Interviewer: The target is a TsaA-like domain-containing protein from Desulfurococcales.

Target sequence: MNFVCNAIGYVRRREELRAVKGKEEVFREGDELRSKEATIELLKEYCDGLDGIERGSLIWVIWYAHLSKDKPIKVHPFHDERFPEVGVFATRSPARPNPIGLSLCYVIDKVDCCLKVLGLDAVDSTPVLDIKLYSGGLDDPRELLKLVRRK

Starting minibinder: GLEEAAEKLVELIREGEENEKIRKALKYFKQEMEKNKVSEEDLKRYFKELYKAAMQQGNAEILEPIAEIYYEALEKIRKRQ

The predicted pose of the binder on its target:
């Protein structure tokens, strides 16, 4: 069964970050991107969906790694073939069957149809598929762990 | 034993122990691997589990030491061949 999703917006960044590639870059690139401001620019038809998201909100940003070419089920950690493969679902690699990324972000500001955020580890021009508000009742792992510990 | 050292190390990582404790256990495990002349196949098996434990715990600081010890050990094994 195939699905069609449309981008609701795009990531906007300074372009210098997308040029950083290499083995050691894996450890640092994600942290560097997350610590730098990014803008999520929504298409006009989706802008009203930002009602209820404000400065200080925590949001999940769901994005598509449109530049990832491979769709493996197993990947080599550290981008190093000398390290044994692990199952892709035990990693955060964008190289996966459906290269969907997931980032927890903090909203710094909302202006027009744009959110300025920290925590986004997607490169410039990455299509955004969805945004969901972080919910402590749903997303706080301590709440889920109560179900495991009930017995 | 080597297996017990590996299991203990994975347990410490999964429990979210202090990184200094984990580094000490990793050093001890490294010594046990050298003592037992671990095969390349077993090395990969052990470090795959260590990587998964670190990722599950979200312990990014221990990933670099894990990788360093893995590649050092791999090089030594391949020199013996």

Designer: All structures and effects on binding here are computed, with a model scoring each interface, and none is measured.

Interviewer: What do the binder edits K48R and A60R do?

Designer: The pair is predicted to be deleterious. In helix 3, K48 hydrogen-bonds to the backbone of target E85 and rests against V86, while A60 in helix 4 has no stable partner. The candidate cannot be placed reliably, so the cause is unclear and the starting design remains the parent.

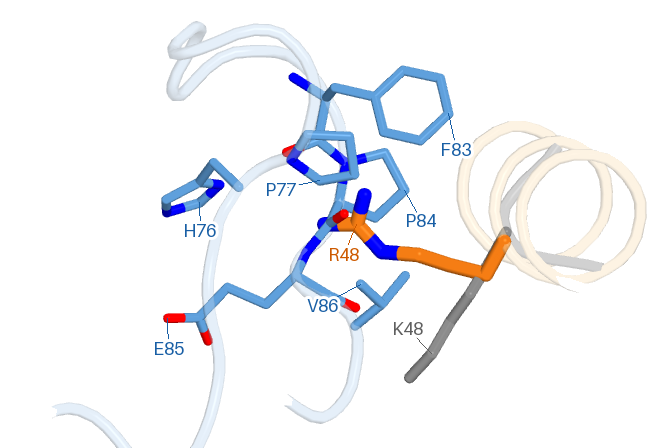
K48R is overlaid on the parent's pose near target P84, E85 and V86, with the old side chain gray, the new one orange and target residues blue. Only one of the repeated predictions is pictured each time, with dashes for its possible hydrogen bonds; some don't hold up in repeat predictions, and the text doesn't count them.

Interviewer: What about F47G, E68N and Y71S?

Designer: This candidate is expected to be a stronger binder and becomes the parent. Binder F47 gives up its packing on target F83, and Y71 its hydrogen bond to D80. Removing these rings may let the binder settle differently, since the pose shifts: N68 now hydrogen-bonds to target R82, S71 lies against it and E64 forms a salt bridge with it. Binder M55 and L63 reach target F78 and F83 respectively, although K48 and Y70 lose their bonds to the target backbone.

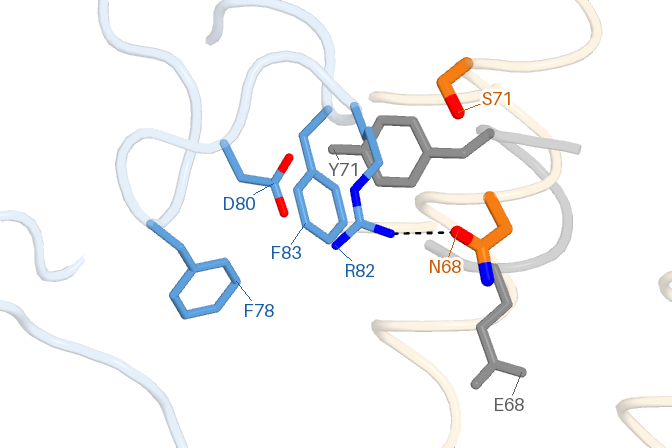
Y71S and E68N are shown with target F78, D80, R82 and F83.

Interviewer: And E64K, N68Q and S71Q, all in helix 4?

Designer: They are inferior by the score, so the parent stays. Binder Q71 hydrogen-bonds to target D80 and R82, but K64 and Q68 lose their links to R82, and a lysine is a poor partner for arginine. The pose also moves, taking binder M55 off target F78 and L63 off F83. The new bonds apparently cannot compensate.

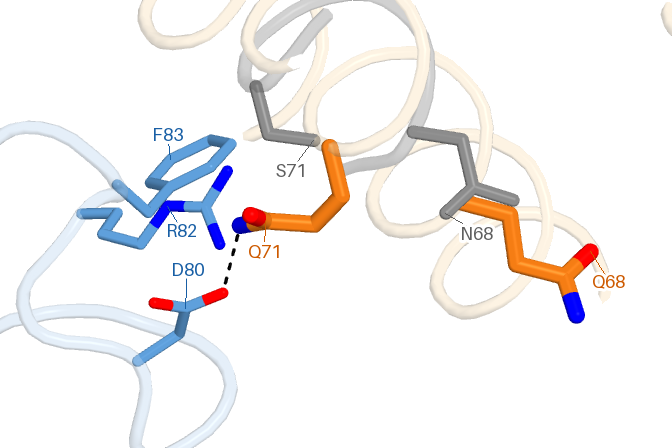
S71Q and N68Q appear beside target D80, R82 and F83.

Interviewer: How does K48R fare with M55F?

Designer: The combination is predicted to be beneficial, and both edits carry forward. Binder R48 covers target P84 and V86 as the lysine does. F55 keeps the methionine's contact with target F78 and adds R92, plausibly because a flat ring suits both aromatic and arginine side chains. Binder Y51 also gains a hydrogen bond to the backbone of target A90. Neither edit can be credited alone.

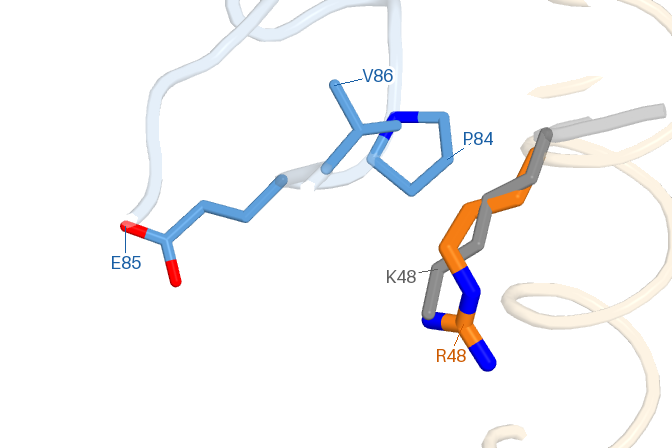
K48R is drawn with target P84, E85 and V86.

Interviewer: Next come E49A, A60R and E75K.

Designer: These are predicted to be neutral, and are not kept. Binder positions 49 and 75 make no lasting contact before or after. R60 reaches target F27 and forms a salt bridge with D31, and R48 bonds to the E85 backbone, while binder K44 leaves P84. Added contacts do not guarantee a better score.

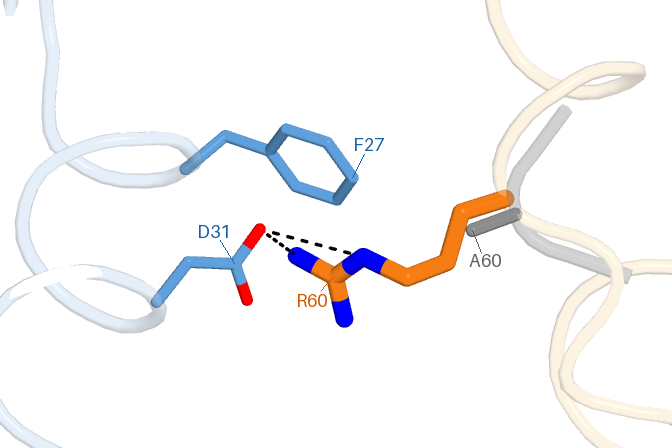
A60R is shown near target F27 and D31.

Interviewer: What happens with Y51V and Y70L?

Designer: A much weaker binder is expected, so the parent stands. Binder Y51 spans target P77, F78, F83 and V86 and bonds to A90, whereas valine reaches only P77 and F83. Y70 lies across target R82, F83 and P84, which leucine merely grazes. Hydrophobicity seems insufficient without the rings' reach. Binder E64 also ends up near the similarly charged target D80.

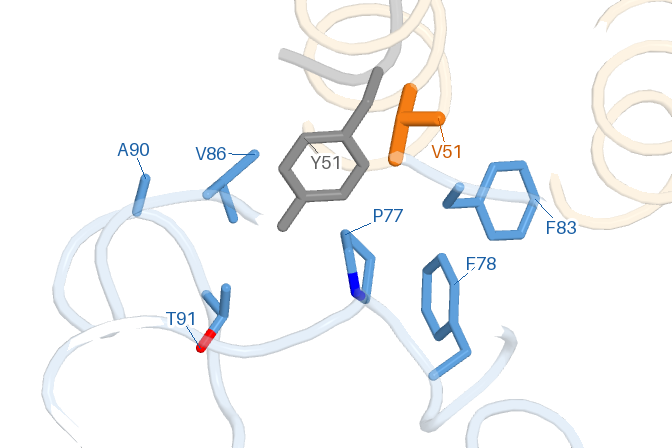
Y51V appears among target P77, F78, F83, V86 and A90.

Interviewer: And G47I with Y70E?

Designer: The effect is predicted to be strongly deleterious, and no dependable pose emerges. In the parent, G47 only brushes target P84. Isoleucine may crowd that spot, while glutamate replaces the broad ring of Y70 with a charge beside target F83 and P84. Both edits are dropped.

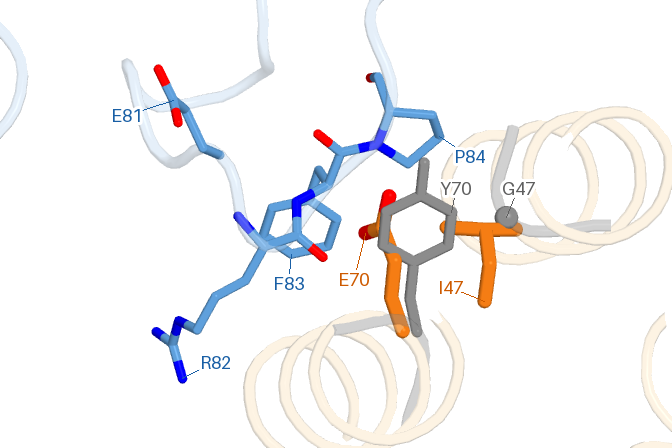
Y70E and G47I are overlaid on the parent's pose by target R82, F83 and P84.

Interviewer: What of L63V, E64R, I66T and N68H?

Designer: That set is far inferior by the score and is discarded, with its placement uncertain. Arginine at binder position 64 would turn an attraction to target R82 into repulsion, and valine shortens L63, which sits on target F78 and F83. The hydrogen bond from N68 to R82 and the light touch of I66 on F83 are also at stake.

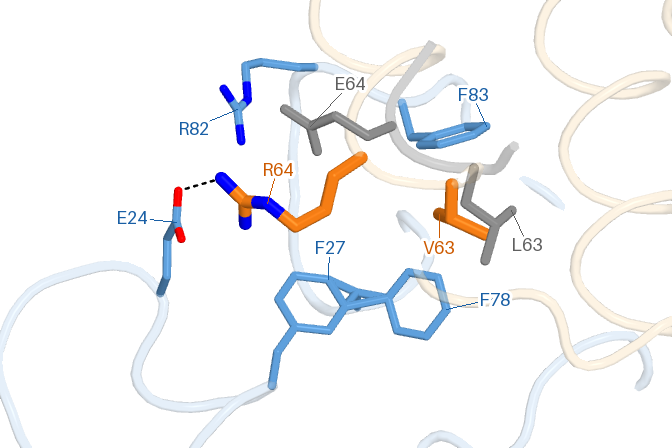
E64R and L63V are drawn with target F27, F78, R82 and F83.

Interviewer: Suppose the edits are Y51M, L63A, E64Q and Y70H.

Designer: Predicted binding is much weaker, and the parent is retained. The model cannot position this candidate with confidence. All three binder side chains at 51, 63 and 70 shrink around target F83, and glutamine removes the charge that pairs with R82, so several supports probably go at once.

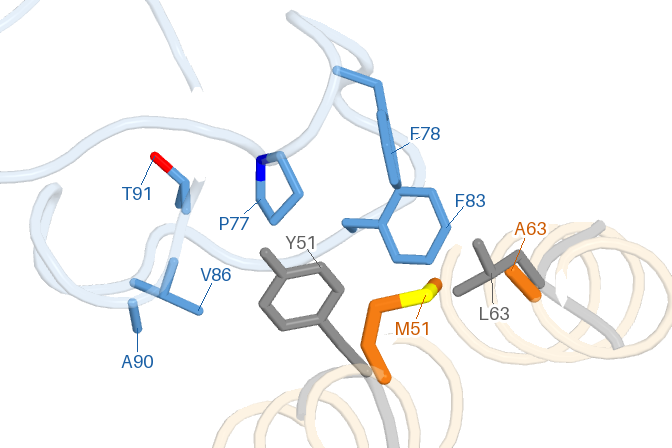
Y51M and L63A are overlaid on the parent's pose near target P77, F78, F83 and V86.

Interviewer: How about Y51W, L63H and E64I?

Designer: They are predicted to be highly deleterious and are left behind. With no trustworthy pose, I can only infer why. Tryptophan is bulkier than Y51 and lacks its hydroxyl, histidine brings polarity to target F78 and F83, and isoleucine cannot form a salt bridge with R82.

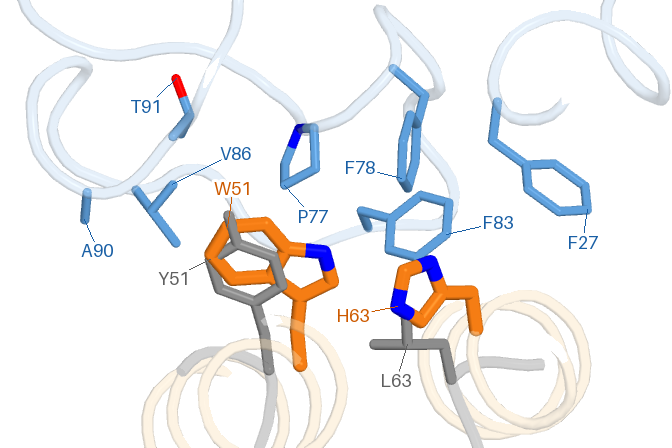
Y51W and L63H are shown with target P77, F78, F83 and A90.

Interviewer: And G47E, F55E, L63N and E64Q?

Designer: By the score this candidate is greatly inferior, so nothing carries forward. Its docking is unresolved, but binder F55 and L63 both cover target F78, and polar replacements would likely strip that cover. A charge also arrives near target P84, while the one facing R82 disappears.

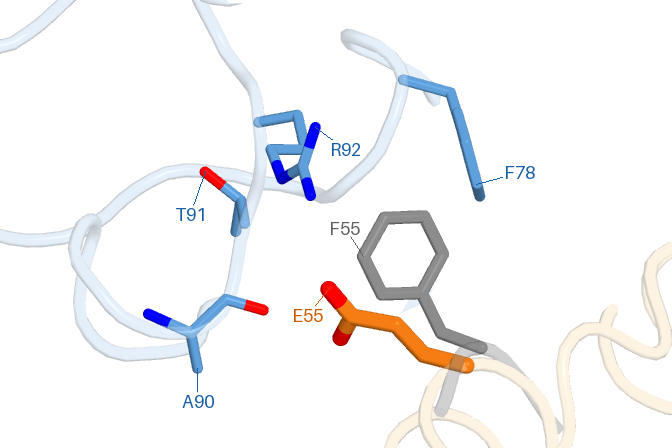
F55E is overlaid on the parent's pose beside target F78 and R92.

Interviewer: What follows from R48D, N68W and S71E?

Designer: We expect a far weaker binder, with no settled pose, and keep the parent. Aspartate lacks the long chain that binder R48 lays on target P84 and V86, and puts a negative charge near E85. Tryptophan and glutamate may be too bulky where N68 and S71 meet target R82.

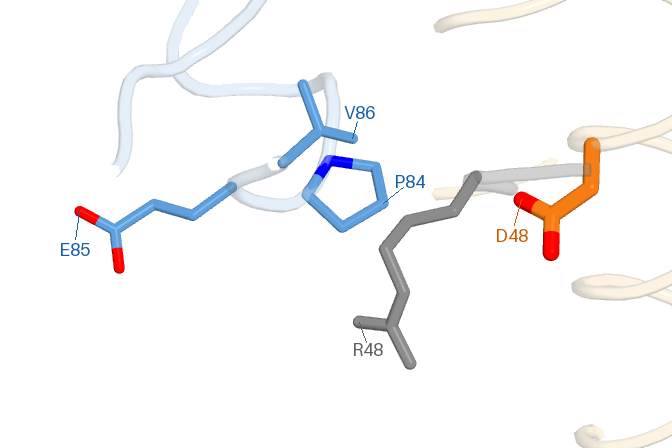
R48D appears next to target P84, E85 and V86.

Interviewer: Then K44W, F55Q and I66V?

Designer: These are predicted to be severely deleterious and are not adopted. Glutamine removes the ring that rests on target F78 and R92, tryptophan changes how binder position 44 could meet P84, and valine trims a marginal contact with F83. Without a credible pose, their shares cannot be separated.

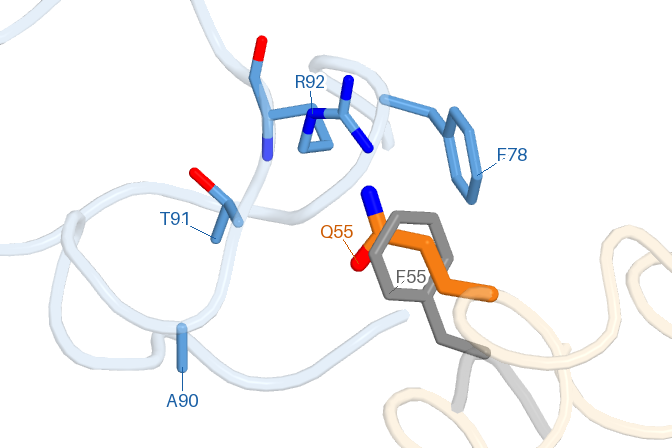
F55Q is drawn with target F78, A90, T91 and R92.

Interviewer: What about Y70F and S71M?

Designer: The pair is far inferior by the score, and the parent holds. Binder F70 only skims target R82, losing the tyrosine's packing on F83 and P84. M71 still lies against R82, and L63 gains target F27. The hydroxyl may help seat the ring, or methionine may displace it; the contacts do not say which.

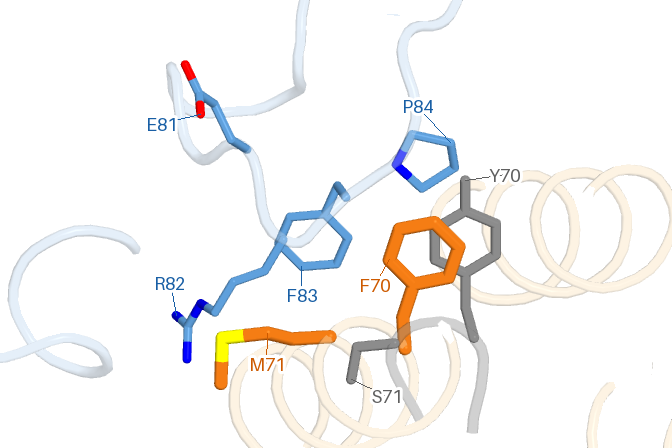
Y70F and S71M are shown by target R82, F83 and P84.

Interviewer: How do G47R, L63M and N68S fare?

Designer: The candidate is expected to bind much more weakly and is set aside. Its position is indeterminate. Arginine adds bulk near target P84, methionine reshapes the contact with F78 and F83, and serine may be too short to reach R82 as binder N68 does.

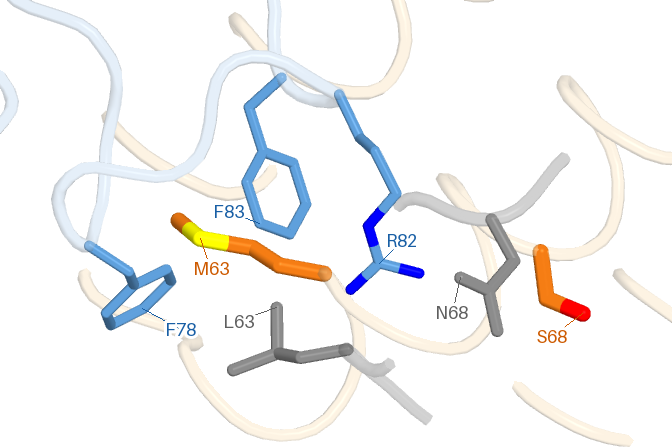
L63M and N68S appear with target F78, R82 and F83.

Interviewer: And G47F with A67D?

Designer: The prediction is strongly deleterious, again without a reliable pose, so the parent is unchanged. Binder A67 fits against target R82 and F83, where aspartate might bury a charge against the ring. Phenylalanine restores the starting residue at 47, but the shifted pose may no longer have room for it.

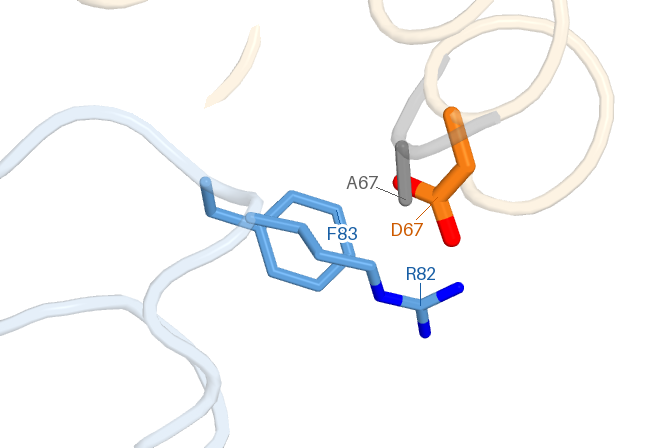
A67D is drawn beside target R82 and F83.

Interviewer: What do K52L, A60R, E64D and A67G do?

Designer: Together they are predicted to be beneficial, and all are kept. Binder D64 preserves the salt bridge to target R82 with a shorter chain, G67 eases off R82 and F83, and L52 now grazes A90. R60 rests on target F27 and pairs with D31, despite the positive R34 nearby, and L63 also reaches F27. The smaller side chains may allow a closer fit, since A60R comes with no gain alongside E49A and E75K, but no edit is isolated.

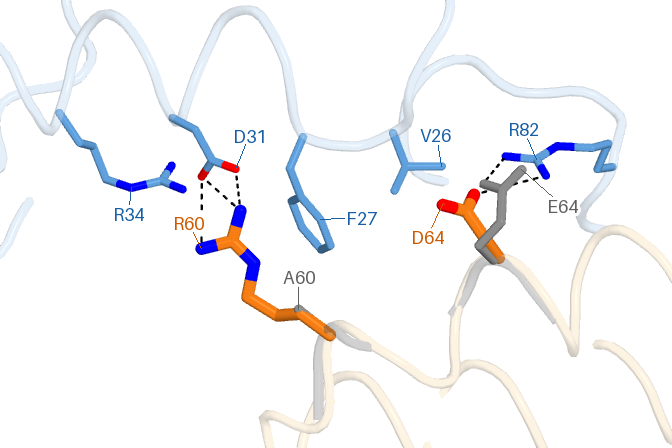
E64D and A60R are shown with target F27, D31, R34 and R82.

Interviewer: Which design is best overall?

Designer: That last candidate, which is far superior to the start by the score and has a confidently modelled interface. It carries F47G, K48R, K52L, M55F, A60R, E64D, A67G, E68N and Y71S.

Its sequence: GLEEAAEKLVELIREGEENEKIRKALKYFKQEMEKNKVSEEDLKRYGRELYLAAFQQGNREILDPIGNIYSEALEKIRKRQ

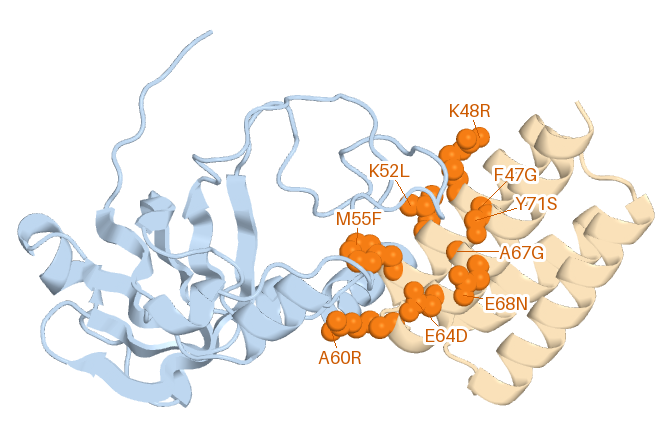
The final complex shows the target in pale blue and the binder in pale orange, with side chains that differ from the start as orange spheres.

Interviewer: What does this target want from a binder?

Designer: The predictions favor covering its loop from P77 to V86 with binder helices 3 and 4. Binder Y51 supplies a broad ring and a hydrogen bond, F55 and L63 give nonpolar cover to target F78, and Y70 lies across R82, F83 and P84. Long side chains at binder positions 44 and 48 rest on target P84.

Target R82 is best served by an acid at binder position 64, asparagine at 68 and serine at 71. Arginine at 60 can extend the interface to target F27 and D31, though its own benefit is uncertain.

The predictions discourage replacing either tyrosine, putting polar residues at binder positions 55 or 63, removing the negative charge at 64, or enlarging 47, 67 or 71. Because edits always come in groups, these preferences are inferences about combinations.